# Reviewing a nanobody interface with chorismate mutase

The target was a chorismate mutase from Burkholderiaceae, an enzyme of the pathway that makes aromatic amino acids.

Target sequence: MPSPNEIHDNLDDRDRKLLADALGALLRERSCALQIASDVAAVKGERGPTVTDFGLPDILRLSRMLSQSEERVLDQSSSNFRADVPI

The site was a largely helical surface mixing leucines with charged residues. The binder was a 121-residue nanobody, numbered sequentially like the target and not by an antibody scheme.

Starting binder: QVQLQESGGGLEQPGGSLRLSCATSGVLFGILELGWYRQAPGKQRELVATFILGGIPDYADFVEGRFTISRDNAKNTVYLQMNGLRPEDTAVYYCHALQLLRREKKFVQYWGQGTQVTVSS

At the start, the binder's L32 and I52 rested on target L60, and its E33 formed a salt bridge with target R64. Its CDR3 reached target residues from K17 to R28 and from S63 to L66.

All structures and changes in binding described here were computed, and none was measured at the bench. Each candidate was compared with the reference, the best design up to that point.

## The CDR loops along the R28 helix

Candidate 1, L53M/L100F, was strongly disfavored by the calculation. In CDR2, L53 had lain against target S31 and L56, whereas M53 only grazed V51. In CDR3, position 100 went from brushing target G24 to pressing on R28, S31 and C32. The binder adopted a different pose, perhaps because the phenyl ring took over the surface near S31. The starting design remained the reference.

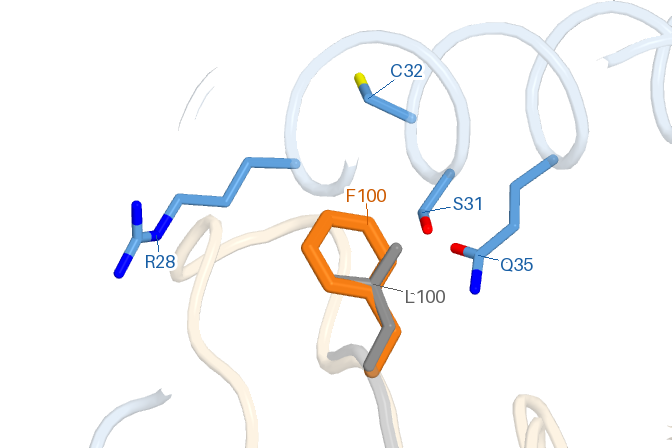
L100F by target R28, S31, C32 and Q35, with the old binder laid onto the new pose, the old side chain gray, the new one orange and target residues blue. Only one of the repeated predictions is pictured each time, with dashes for its possible hydrogen bonds; the text counts only contacts that most of the models share.

With L32V/D58N/K105S, candidate 2 had stronger predicted binding. The binder shifted, and position 32 in CDR1 moved from target L60 to L27. In CDR2, N58 settled against target V51, where the aspartate had only skimmed P57. In CDR3, S105 kept the lysine's contact with target K17 and made a hydrogen bond to D21. Removing a positive charge beside K17 may have helped, although no substitution was tested alone. All three were carried into the new reference.

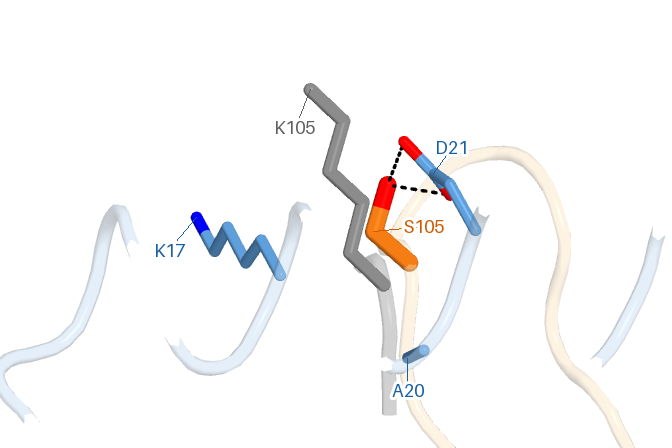
K105S near target K17, A20 and D21, with the old binder laid onto the new pose.

Candidate 3 added L53M/P57I in CDR2 and was predicted to stabilize the complex. M53 kept the leucine's contacts with target L27 and S31 and also reached R28, plausibly because a flexible methionine can lie along an arginine's nonpolar stem. Position 57 stayed at the fringe of target V51. As the pose adjusted, binder I56 met target L56 and binder V108 met E70. L53M had also appeared in candidate 1, so its effect seemed to depend on context. This design became the reference.

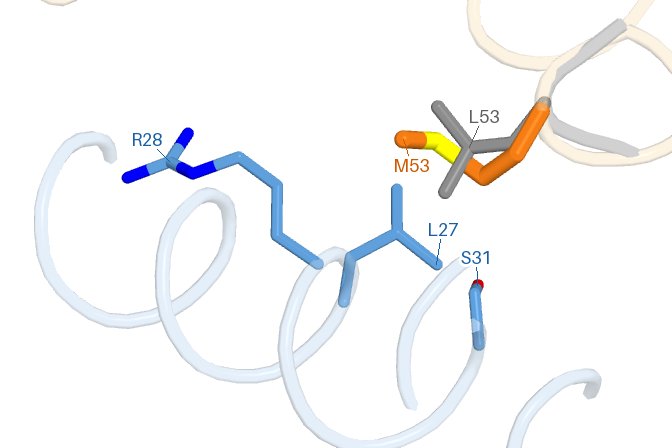
L53M beside target L27, R28 and S31.

## Side-chain packing from A20 to R64

For candidate 4, L98G/R102G/F107L in CDR3, predicted binding was far weaker. The glycines gave up the contacts of L98 with target R64 and of R102 with R28. F107 had spanned target A20, L23, S63 and S67, but leucine lay against S63 and R64 and no longer reached the A20 helix. Lost packing and a more flexible loop could both have contributed. Candidate 3 stayed the reference.

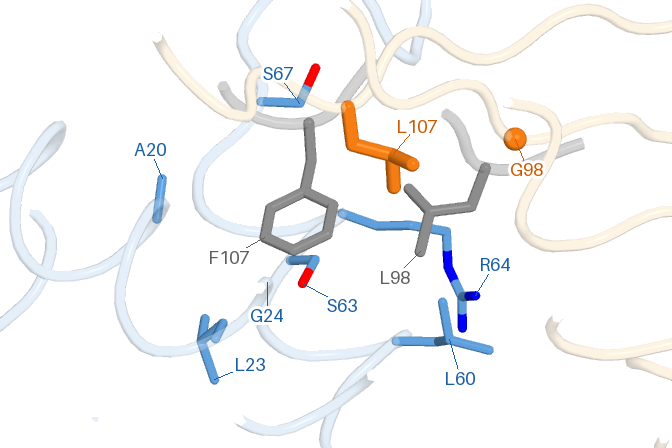
F107L and L98G with target A20, L23, G24, L60, S63, R64 and S67.

The calculation disfavored M53Y/S105G/V108A, candidate 5. Y53 covered the same target residues as methionine and added a backbone hydrogen bond with S31. In CDR3, however, G105 lost the hydrogen bond to target D21, A108 lost E70, and the backbone bonds to Q68 disappeared. These losses may have outweighed any gain in CDR2, and nothing was kept.

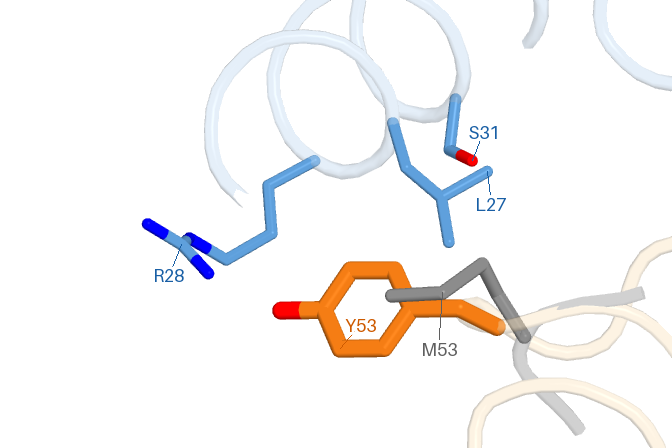
M53Y next to target L27, R28 and S31.

Candidate 6, I52L/S105W, was predicted to destabilize the complex severely and was dropped. L52 in CDR2 still touched target L56 and L60, while W105 lay against K17 and D21 without the serine's hydrogen bond. Nearby, binder E33, M53 and I56 lost packing on target L60, S31 and L56, respectively. Either the altered branching at 52 or the bulk at 105 could have unseated the binder.

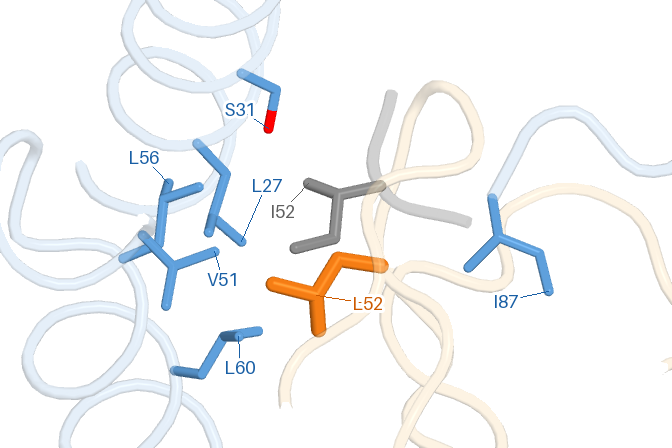
I52L among target L27, S31, V51, L56, L60 and I87.

I56T/L101A/K106G gave candidate 7 much weaker predicted binding, leaving the reference unchanged. I56 in CDR2 had nestled among target S31, L34, Q35 and L56. The smaller, polar threonine kept only L34 of these and picked up V51, suggesting a poorer fit to the patch. Binder positions 101 and 106 had little direct contact before or after, but may have shaped CDR3, since R102 and S105 slipped off target R28 and K17.

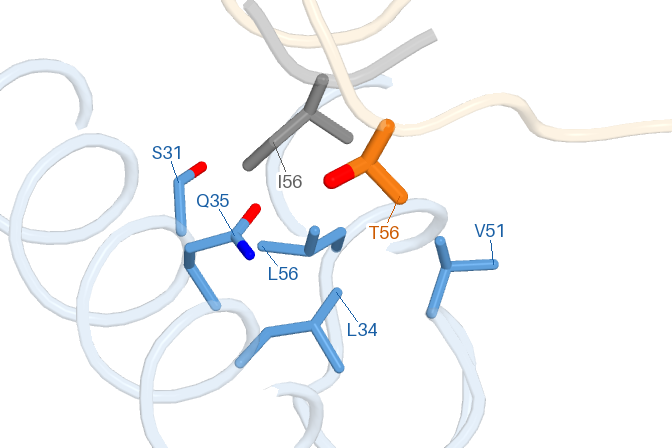
I56T with target S31, L34, Q35, V51 and L56.

Candidate 8 carried M53W/L101I/S105K and was disfavored by the calculation. W53 exchanged target L27 for C32, as though the large ring sat further along the helix. Restoring lysine at 105 removed the hydrogen bond to target D21 and put a positive charge back near K17. Position 101 again made no lasting contact. None of these went forward.

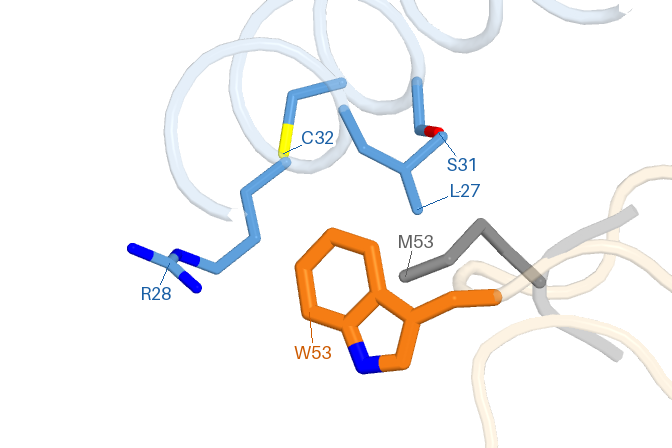
M53W against target L27, R28, S31 and C32.

In candidate 9, L100M/F107R was predicted to be highly destabilizing and was not retained. M100 made firmer contact with target G24 than leucine had. R107 still reached target A20, S63 and S67 and hydrogen-bonded to the A20 backbone, but lost L23. Binder Q109 also lost its backbone bonds to target Q68 and E70. Together with candidate 4, this suggested that the space beside L23 suited a phenyl ring better than a shorter or charged side chain.

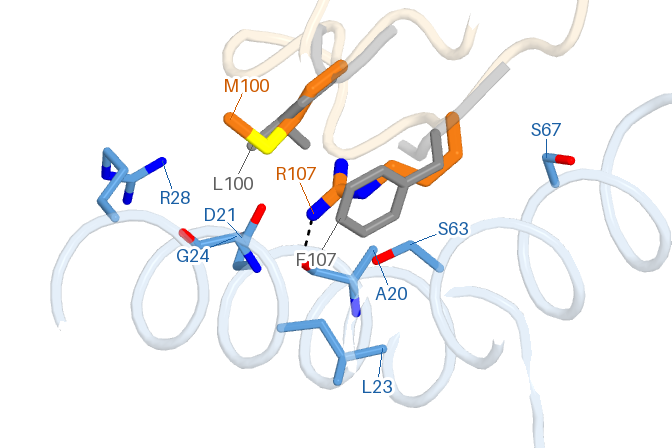
F107R and L100M with target A20, D21, L23, G24, R28, S63 and S67.

## The surroundings of R28 and R64

Candidate 10, F29P/M53E/G55S, left predicted binding essentially unchanged. Neither position 29 in CDR1 nor position 55 in CDR2 engaged the target steadily, before or after. E53 lay against target L27 and S31 but formed no salt bridge with R28, so the opposite charges did not yield a pair. Candidate 3 remained the reference.

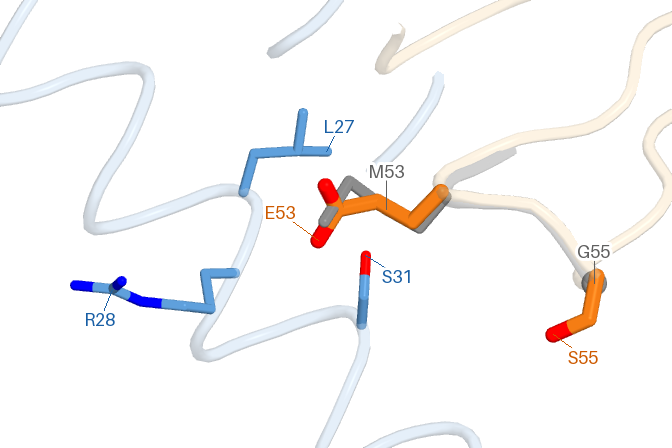
M53E and G55S near target L27, R28 and S31.

Predicted binding weakened with I52F/L98M, candidate 11. F52 retained target L56 and L60, and M98 extended from R64 to L60 and S63. Yet the pose moved, and binder V108 and Y110 both left target E70. Larger side chains converging on L60 may have displaced the binder, so wider local contact did not mean a better interface. The pair was discarded.

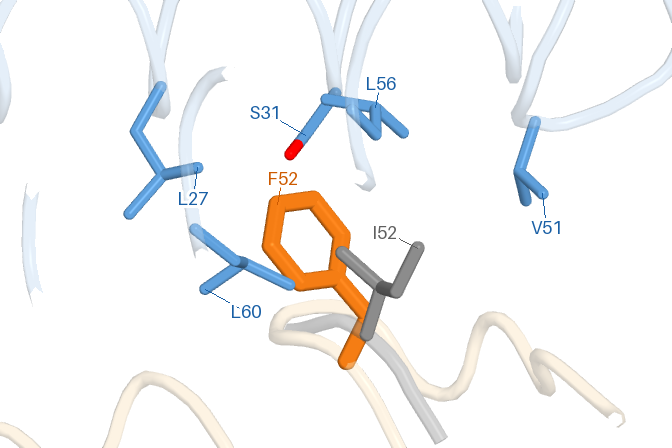
I52F among target L27, S31, V51, L56 and L60.

The calculation was indifferent to candidate 12, H96L/L100F in CDR3, and the reference stood. L96 only brushed target R64, which histidine had packed against, while F100 settled on A20 and G24. Binder Q109 lost its packing on R64 and its backbone bond to E70. Unlike in candidate 1, the pose held, so phenylalanine at 100 could be accommodated in this background.

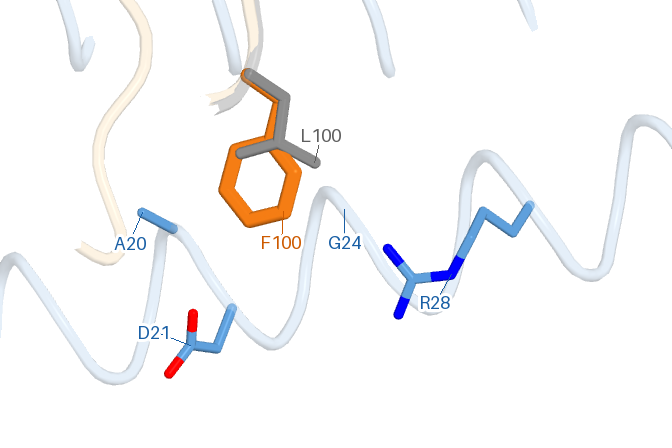
L100F beside target A20, D21, G24 and R28.

M53R/G55T/R102E, candidate 13, was predicted neither to stabilize nor to destabilize the complex. E102 replaced a like-charge encounter with target R28 by a salt bridge. However, R53 lost target S31 and placed a new positive charge by R28, while T55 just reached Q35. Contacts from CDR3 to target Q68 and E70 also thinned. Gains and losses may have cancelled, and the substitutions were not adopted.

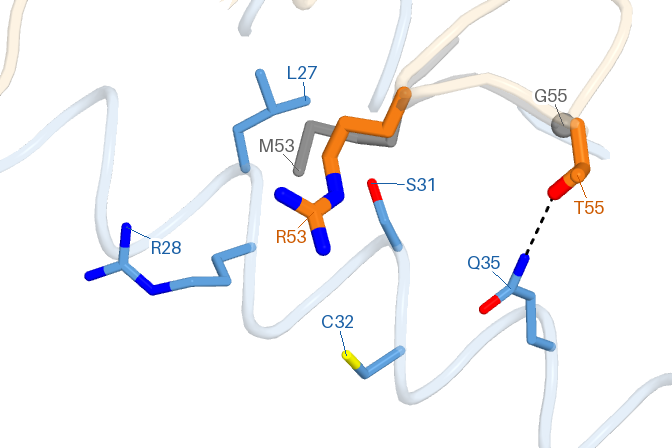
M53R and G55T with target L27, R28, S31, C32 and Q35.

## The flanks of CDR3 and the CDR2 patch

Candidate 14, S105D/Y110V, had weaker predicted binding. D105 still touched target K17 but put a negative charge beside D21, where serine had made a hydrogen bond. V110 lost the tyrosine's contact with target E70, and binder V108 came away from it too. Charge repulsion and lost packing were both plausible causes. The reference was kept.

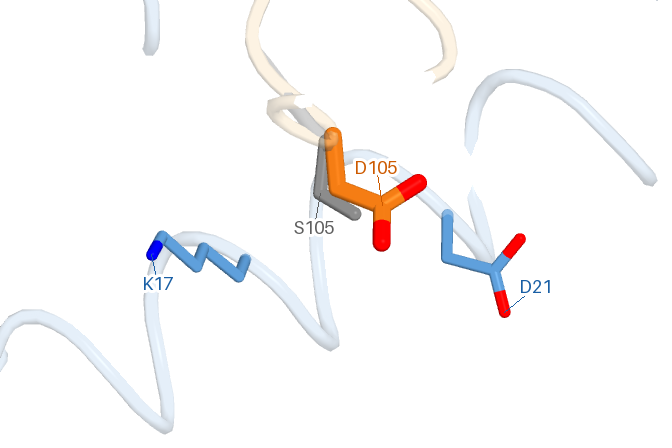
S105D by target K17 and D21.

The combination M53R/R102L/S105G in candidate 15 was predicted to destabilize the complex and was set aside. R53 again held target L27 and R28 without S31. L102 left R28 and scarcely reached D21, and G105 lost its hydrogen bond. Since R53 had been tolerated in candidate 13, the missing salt bridge at 102 or the missing hydroxyl at 105 may have mattered more.

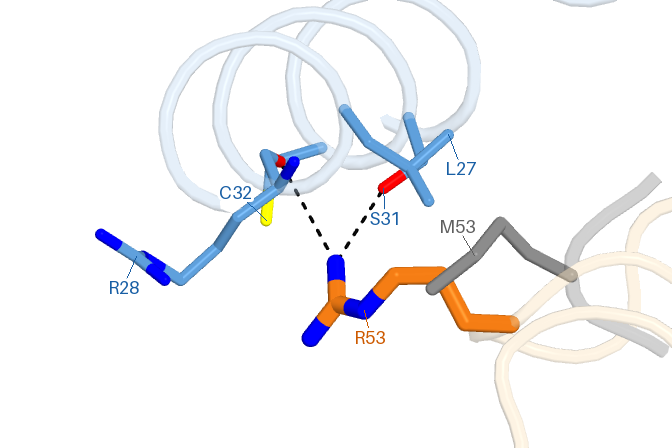
M53R near target L27, R28, S31 and C32.

For candidate 16, I56L/H96A/L98F, predicted binding was about level with the reference, which stayed in place. Binder L56 kept target S31 and L34 but lost Q35 and L56. A96 no longer reached target R64, whereas F98 spread across L60, S63, R64 and S67. The ring may have compensated for the losses, or those contacts may have contributed little.

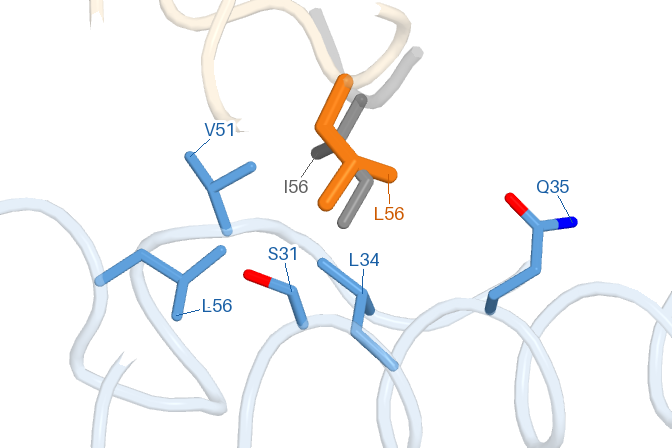
I56L with target S31, L34, Q35, V51 and L56.

Candidate 17, I52M/Q109N, was disfavored by the calculation and not carried forward. M52 added target P57 to L56 and L60, but binder I56 lost target L56. In CDR3, N109 still hydrogen-bonded to the R64 backbone and had a backbone bond with S67, yet lacked the glutamine's backbone pairing with Q68 and E70. The shorter amide may have pulled the loop out of position, though the change at 52 could equally have been responsible.

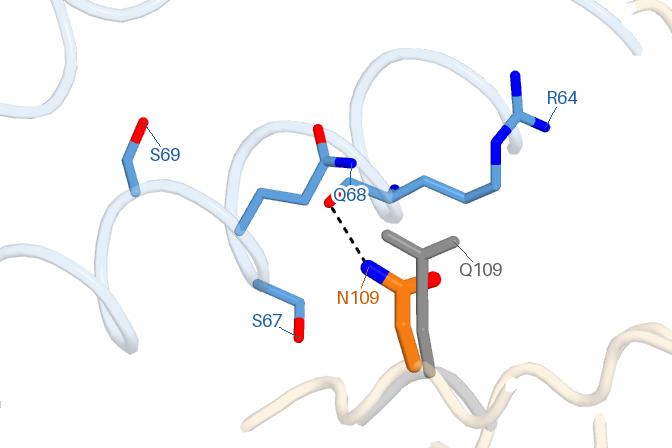
Q109N alongside target R64, S67, Q68 and S69.

## The whole interface

The best design overall was candidate 3, carrying L32V/L53M/P57I/D58N/K105S. Its predicted binding was far stronger than that of the starting nanobody, and its interface was modelled with confidence.

Final binder: QVQLQESGGGLEQPGGSLRLSCATSGVLFGIVELGWYRQAPGKQRELVATFIMGGIINYADFVEGRFTISRDNAKNTVYLQMNGLRPEDTAVYYCHALQLLRRESKFVQYWGQGTQVTVSS

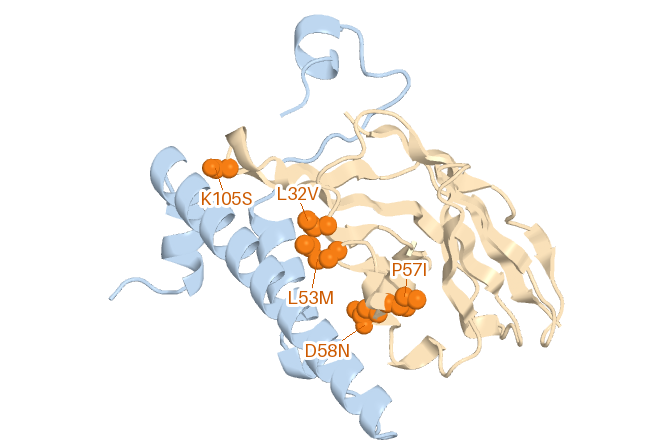
The whole final complex, with the target pale blue, the binder pale orange and the side chains that differ from the start as orange spheres.

## What the target wants from a binder

Because substitutions always came in groups, the preferences at single positions are inferences. The predictions favored nonpolar side chains over the target's leucine-rich surface: binder V32 on L27, I52 on L56 and L60, M53 along L27, R28 and S31, and isoleucine or leucine at 56 beside L34. Every candidate replacing I52 was disfavored. Position 53 was more permissive, accepting glutamate or arginine in some combinations, although candidates with aromatic rings there fared worse.

In CDR3, the predictions favored phenylalanine at 107, reaching target A20 and L23, and a small, neutral hydrogen-bonding serine at 105, beside K17 and D21. Target R64 was held by binder E33, Y37, Q109 and a hydrophobic residue at 98, though E33 and Y37 were never varied. Binder residues 107 to 110 ran along the target's S67 to E70 loop, where individual contacts could be lost without a net predicted cost.

Binder positions 29, 55 and 96 appeared tolerant, and a salt bridge from 102 to target R28 brought no net gain in the combination tried. The predictions argued against glycine, tryptophan or a charge at 105, threonine at 56, leucine or arginine at 107, and stripping CDR3 contact positions down to glycine.